An antibody Fv against a head-tail adaptor protein

The surface this antibody covers on the Pseudomonadota head-tail adaptor protein is largely hydrophobic, built from helix and strand side chains, with charged residues alongside. Every structure and outcome here is a computer prediction of binding, with nothing measured.

The target sequence is: MTSPLAGLSRTIGSALSGIFFDAVLYRDAAAAGPNDWTPGAVTTTSYPCKALADAWSAYQIAGGMVAGSDAKVLILAASLSIEPQAGDRVTVRGETYALVSDGGSRPAVMGDPAKALWECRGRR

The starting Fv is: VH: EVQLVESGGGLVQPGGSLRLSCAASGFTIDDVIIHWVRQSPGKGLEWVARIIPVFGLIRYADSVKGRFTISADTSKNTAYLQMNSLRAEDTAIYYCSRPESNGNHALAYWGQGTLVTVSS VL: DIQMTQSPILLSASVGDRVTITCRASQDISNDLAWYQQRTNGSPRLLIYSATSLQSGVPSRFSGSRSGTDFTLTISSLQPEDIADYYCQQYRSLPYTFGAGTKVEIK

The two are predicted to dock like this:
Amino acid sequence: MTSPLAGLSRTIGSALSGIFFDAVLYRDAAAAGPNDWTPGAVTTTSYPCKALADAWSAYQIAGGMVAGSDAKVLILAASLSIEPQAGDRVTVRGETYALVSDGGSRPAVMGDPAKALWECRGRR
Amino acid sequence: EVQLVESGGGLVQPGGSLRLSCAASGFTIDDVIIHWVRQSPGKGLEWVARIIPVFGLIRYADSVKGRFTISADTSKNTAYLQMNSLRAEDTAIYYCSRPESNGNHALAYWGQGTLVTVSS
Amino acid sequence: DIQMTQSPILLSASVGDRVTITCRASQDISNDLAWYQQRTNGSPRLLIYSATSLQSGVPSRFSGSRSGTDFTLTISSLQPEDIADYYCQQYRSLPYTFGAGTKVEIK
């Protein structure tokens, strides 16, 4: 699989920021419960970022790499203070996408910070 | 100075084809989203298609899907709209447009437009 | 698709008048609303983005406002060079959609 930004320089994040939309990543964390059988409060933290959601290509869907209802969620790495992970939710343009692993070998999030971009699988 | 210049419009019979060009200057088309918008007396302003050239991400209006193809050639800094199976209702002035580079997605820059007339 | 209902279709006013054009979205579009001016034989020119923000180079007599899904373009003191057609446009979701336009003319 090829990152859309493969081979681009480290400064591309600032040059391309105008293509991305204002977005928010949400992450839940559970506090320890008062006892072993009572879950603690869930705290949701929001992280502003720049993101773009679009459909996977017909080739990627036909090849079974993603479900047809899944979206490609691109996050500008410089715009996000944490690394995205499975279970996070990203809201962009009024639509919320859960970052998912499809239960197989494909991670919910691909790429690394040095590539300027996080390429994520999102499910509505 | 940011400029967009459309060309390739003309008179064509129904079922015919035209290719429109959107030549960009003052910026690199890989850095922005490029839109085509058309204007006709019957339907007013109507969004047609957009391309994000750096990612190859393309969207079409339902009215043109399957008949029109948007593309970009970064080496020529030019976007294209290939229009096939043209119909009378495709008669319009076609504009290319782009937003600012600052993350505001309103269409800040427009070309002068090119007229497409589909008539027998 | 999001429908943009614009009114009035035609507006006649005198130089110096306060002019108001309205636009209603068929569903919530947040602040993703733009206003354009188009003079005869000209291309659309962006006046207002994000519902209320004045585009660079646009005179300060132009302003935009929002109440829910109702949006307003105001020209505080109409000038002769403001004779044009005016359009609202949502850019919340594709397909982007435009109002039908308002022709502004001077009495």

Binder residues carry HC or LC for heavy or light chain, numbered sequentially along each; bare residue names belong to the target. Each mutant is compared with the parent, the best design so far.

HC D31 in CDR-H1 grazes A15, L16 and I19, and HC R59 in CDR-H2 grazes D54. Does HC D31->Q + HC R59->D improve binding? No, predicted binding declines sharply, and no reliable pose emerges. Such light contacts explain little, though a new carboxylate near D54 could be repelled.

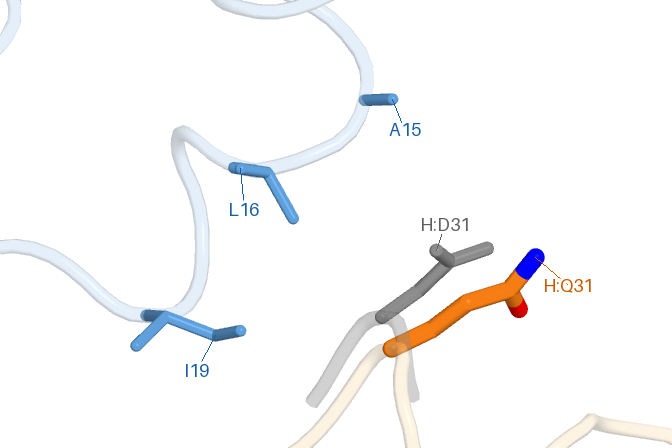
HC D31->Q beside A15, L16 and I19, with the old side chain gray, the new one orange and target residues blue. In every panel, a dashed line is a polar contact in that particular model; the text counts only contacts that most of the models share.

HC F55 in CDR-H2 rests against F20, L52 and L74. HC H105 in CDR-H3 lies on I19 and F21 and hydrogen-bonds to the backbone of G18 and F20. True or false: HC F55->L + HC H105->F favors binding. False; it is predicted to disfavor binding strongly. The model cannot place this mutant confidently. Leucine fills less space, and phenylalanine cannot make histidine's hydrogen bonds, so either may be responsible.

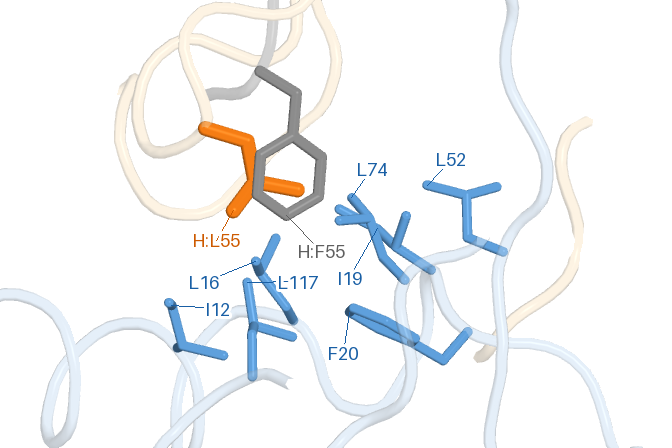
HC F55->L among I19, F20, L52 and L74.

HC L57 in CDR-H2 leans on D54, while LC S93 in CDR-L3 has no lasting target contact. What would you expect from HC L57->M + LC S93->D? Expect roughly unchanged binding. The methionine reaches L52, K72 and L74 as well as D54, and the aspartate brushes R93. Extra contacts need not bring a predicted gain, and the parent stays.

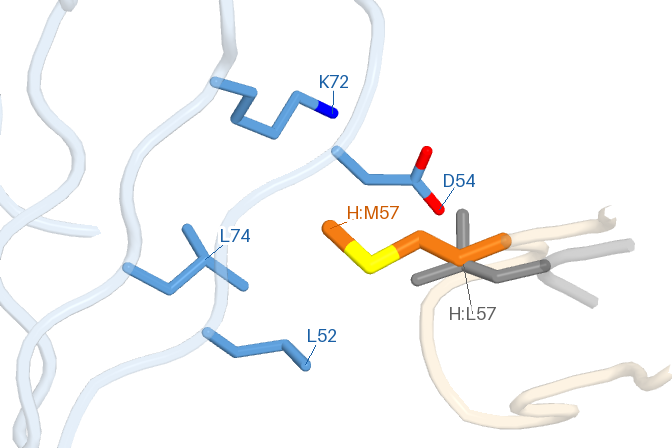
HC L57->M with L52, D54, K72 and L74.

HC F55 sits on F20, L52 and L74. LC R92 in CDR-L3 presses against R93, like charge beside like charge, and makes a backbone hydrogen bond to it. Which way does binding move with HC F55->M + LC R92->S? Steeply downward in the prediction, with no dependable pose. Any relief from repulsion may be outweighed by losing the aromatic ring or the arginine's packing.

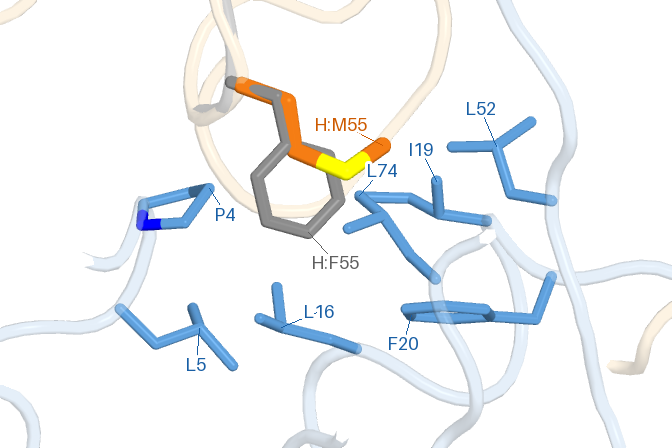
HC F55->M overlaid on the parent's pose, near F20, L52 and L74.

HC G103 in CDR-H3 skims G18 and F20, and LC D32 in CDR-L1 forms a salt bridge with R93. Is binding improved by HC G103->R + LC D32->E? No, computed binding falls a long way, and the placement becomes uncertain. Arginine may crowd a spot that suits glycine, while glutamate keeps the charge but changes its reach.

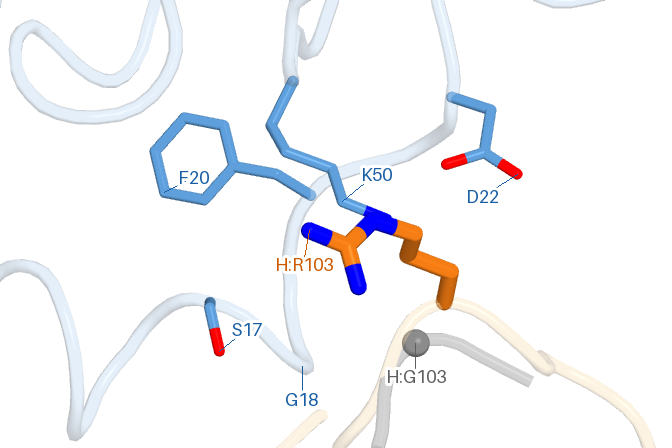
HC G103->R overlaid on the parent's pose, near G18, F20 and D22.

HC L57 contacts D54, and LC Y91 in CDR-L3 makes a backbone hydrogen bond to R93. True or false: HC L57->Y + LC Y91->Q helps binding. False; the prediction is far worse, without a credible pose. A backbone bond needs no particular side chain, so perhaps the lost ring supported the loop, or the added ring is too bulky.

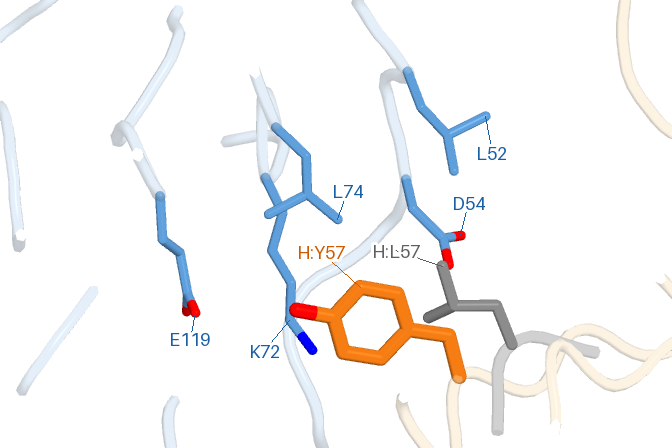
HC L57->Y beside L52, D54, K72 and L74.

HC F55 lies against F20, L52 and L74, and HC H105 bonds to the backbone of G18 and F20. What should we expect of HC F55->Y + HC H105->T? Expect much weaker binding, with no well-defined complex. Tyrosine may push a hydroxyl into hydrophobic surroundings, and threonine is probably too short to replace histidine.

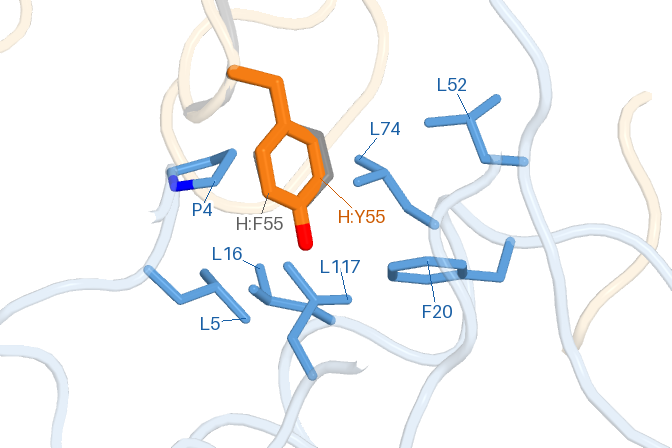
HC F55->Y overlaid on the parent's pose, among L16, F20, L52 and L74.

HC I52 in CDR-H2 nestles against I19 and L52, while HC G103 just meets G18 and F20. Where does HC I52->F + HC G103->Y take binding? Far downward, by the model, which settles on no pose. Both mutations add large rings close to the target, so crowding is a plausible cause.

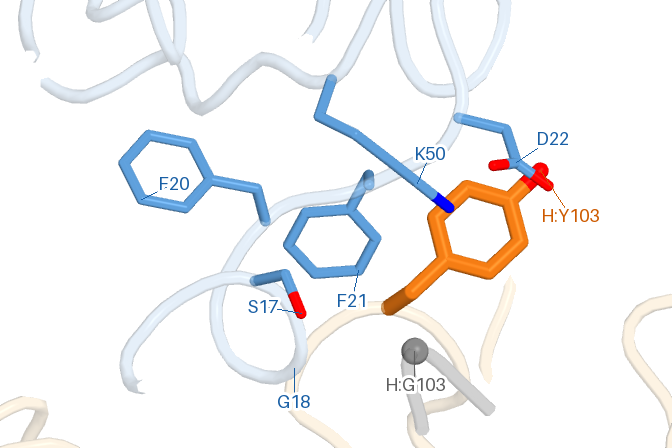
HC G103->Y overlaid on the parent's pose, near G18, F20 and F21.

In CDR-H1, HC D30 brushes L16 and I19, and HC V32 brushes I19. Does HC D30->S + HC V32->A bind better? No, it is predicted to bind much less well. The new residues make the same faint contacts, so contacts do not explain the drop. An effect on the loop's shape is possible.

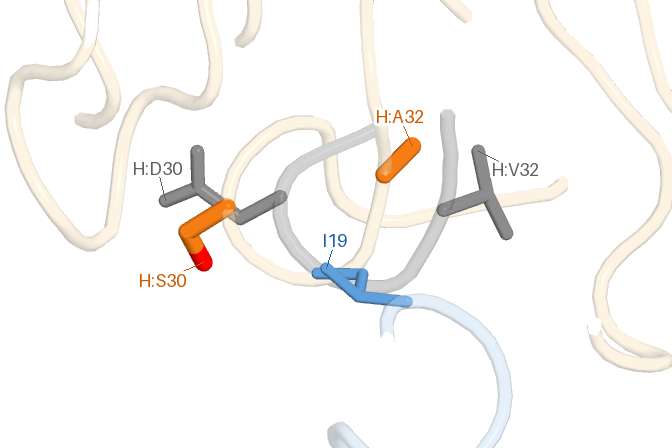
HC D30->S + HC V32->A beside I19.

HC I33 in CDR-H1 rests on I19, which HC H105 also covers while bonding to the neighboring backbone. True or false: HC I33->W + HC H105->L favors binding. False; modelled binding suffers badly, and no pose is trustworthy. Tryptophan may not fit against I19, and leucine has no polar group to offer that backbone.

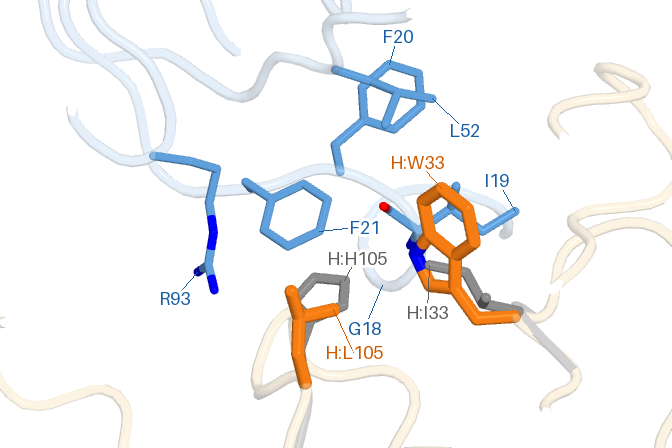
HC I33->W + HC H105->L overlaid on the parent's pose, around G18, I19, F20 and F21.

HC R50 in CDR-H2 forms a salt bridge with D54, which HC L57 also touches. What would you expect from HC R50->E + HC L57->V? Expect stronger binding, probably. The pose shifts, and HC E50 pairs with R93 while HC V57 stays on D54. HC I33 gains F21, HC F55 gains I19, and LC L94 settles against R93. Meanwhile, R93 loses its salt bridge to LC D32 and its bond to LC Y91, and HC H105 loses its bond to G18. The charge reversal plausibly allows a better hydrophobic fit by switching partners, though neither mutation is tested alone. This mutant becomes the parent.

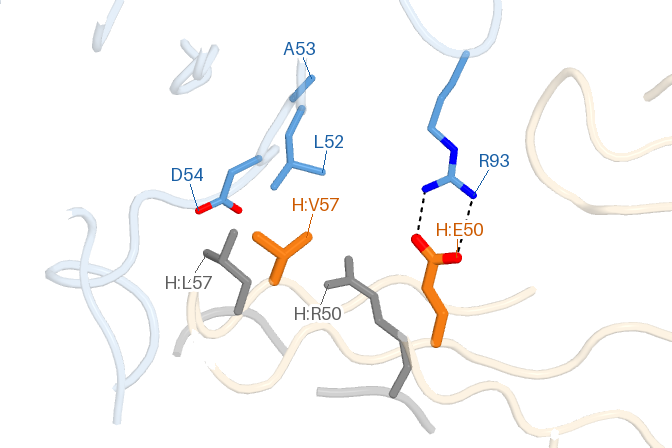
HC R50->E + HC L57->V with L52, D54 and R93.

HC E50 now holds R93 in a salt bridge, and HC G103 still skims G18 and F20. Which direction does binding move with HC E50->Q + HC G103->A? Sharply downward, as computed, leaving no convincing pose. Glutamine keeps the shape but drops the charge, consistent with the salt bridge mattering. Yet even alanine might disturb a loop that depends on glycine.

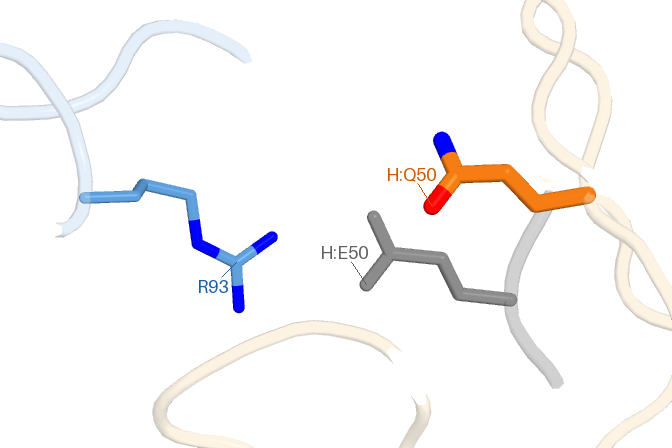
HC E50->Q beside R93.

HC F55 covers I19, F20, L52 and L74, while LC S93 lightly meets R93 and G94. Does HC F55->D + LC S93->K improve on the parent? No, predicted binding declines. In a shifted pose, LC K93 forms a salt bridge with E95, but HC D55 sits near the like-charged D54 and HC V54 leaves L16. The new ion pair apparently cannot repay the lost packing, although this drop is milder than those of the earlier HC F55 mutants.

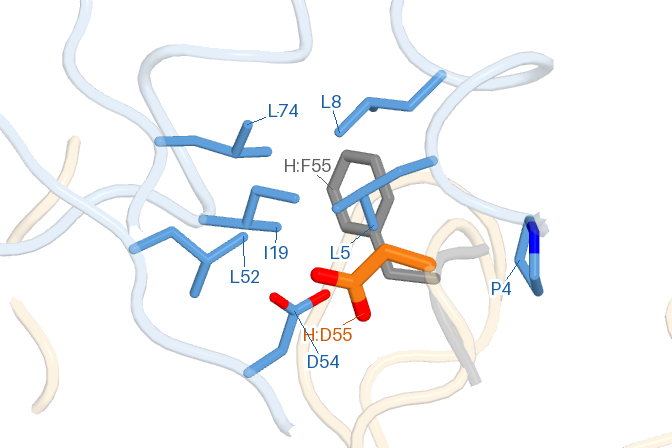
HC F55->D near I19, L52, D54 and L74.

HC V54 in CDR-H2 rests on L16, and HC H105 lies on I19 and F21, bonded to the F20 backbone. True or false: HC V54->S + HC H105->W strengthens binding. False; it is predicted to weaken binding greatly. The serine only grazes I19, and the tryptophan covers G18, I19 and F21 without the hydrogen bond. HC F55 picks up L16, but HC I33 loses I19 and HC R59 approaches the like-charged R124. A larger ring seems not to compensate for these losses.

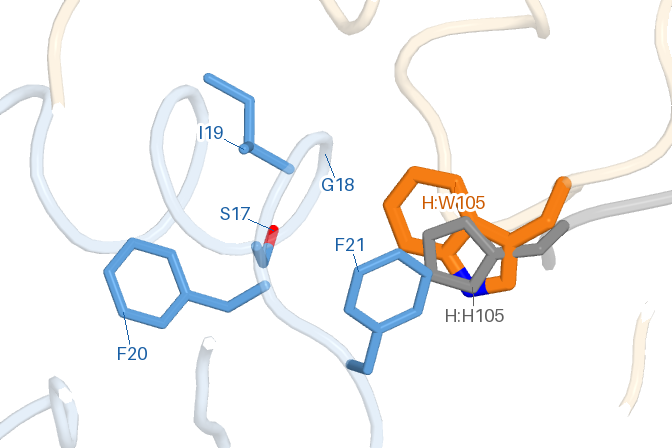
HC H105->W with G18, I19, F20 and F21.

HC V57 touches D54, and LC R92 now only brushes R93 and G94. What should we expect of HC V57->I + LC R92->Y? Expect stronger binding, probably. The isoleucine reaches L52 while keeping D54, and the tyrosine lies against G94. Glycine leaves room for a flat ring, and removing a positive charge near R93 may also help, but the two mutations cannot be credited separately. Both pass into the new parent.

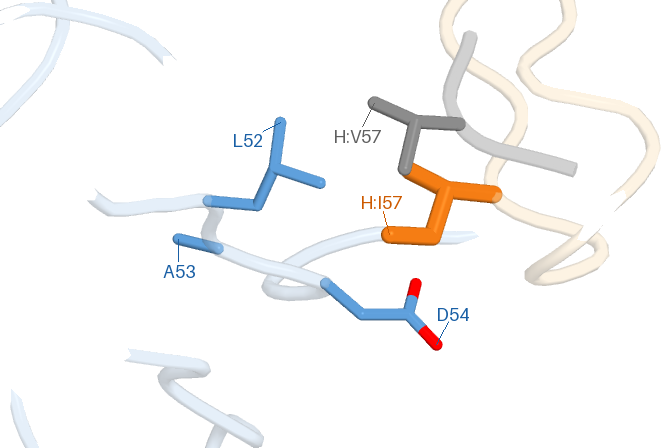
HC V57->I with L52, A53 and D54.

HC F55 is now surrounded by L5, I19, F20, L52, L74 and L117, and HC H105 keeps its packing and its bond to F20. Which way does binding go with HC F55->M + HC H105->V? Far downward in the model, with no secure pose. Flexible methionine may fill the pocket less well than a ring, and valine cannot supply the side-chain hydrogen bond.

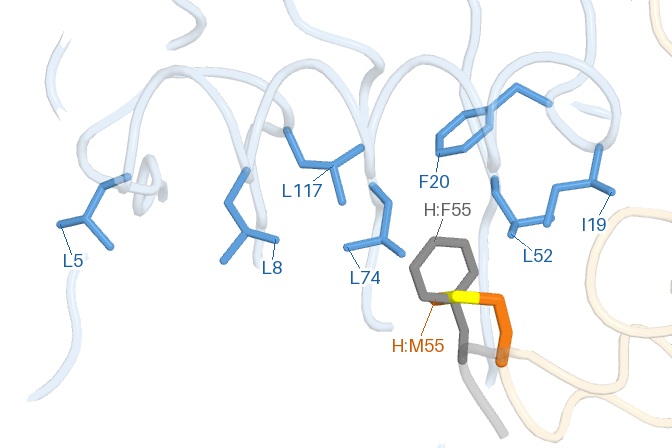
HC F55->M among L5, I19, F20, L52, L74 and L117.

The best design overall carries HC R50->E + HC L57->I + LC R92->Y. It is predicted to bind far better than the start, with moderate confidence in its interface.

Its sequence is: VH: EVQLVESGGGLVQPGGSLRLSCAASGFTIDDVIIHWVRQSPGKGLEWVAEIIPVFGIIRYADSVKGRFTISADTSKNTAYLQMNSLRAEDTAIYYCSRPESNGNHALAYWGQGTLVTVSS VL: DIQMTQSPILLSASVGDRVTITCRASQDISNDLAWYQQRTNGSPRLLIYSATSLQSGVPSRFSGSRSGTDFTLTISSLQPEDIADYYCQQYYSLPYTFGAGTKVEIK

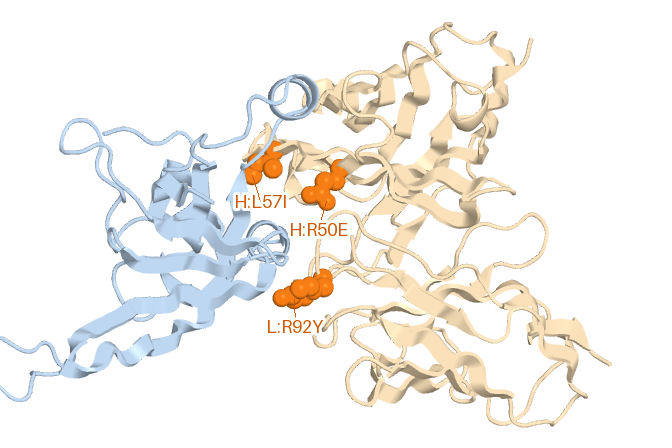
The whole final complex, with the target pale blue, the binder pale orange and the side chains that differ from the start as orange spheres.

What does this target want from a binder? The predictions favor a hydrophobic center, with phenylalanine at HC 55 in the pocket around F20, L52 and L74. Aliphatic side chains surround it: HC I33 on I19 and F21, HC I52 on L52, HC V54 on L16, and HC I57 on L52 and D54. Histidine suits HC 105, apparently because it both packs and hydrogen-bonds to the F20 backbone.

At the edge, the predictions favor a carboxylate at HC 50 for R93, which also receives packing from LC L94 and a hydrogen bond from LC Y96. LC Y92 covers G94, and HC R59 rests on W56.

They argue against replacing HC F55, HC H105 or HC G103, adding large rings at HC 33, HC 52 or HC 57, placing negative charge near D54, and assuming that lightly touching CDR-H1 residues are free to change. Because every mutant pairs two mutations, each of these preferences remains an inference.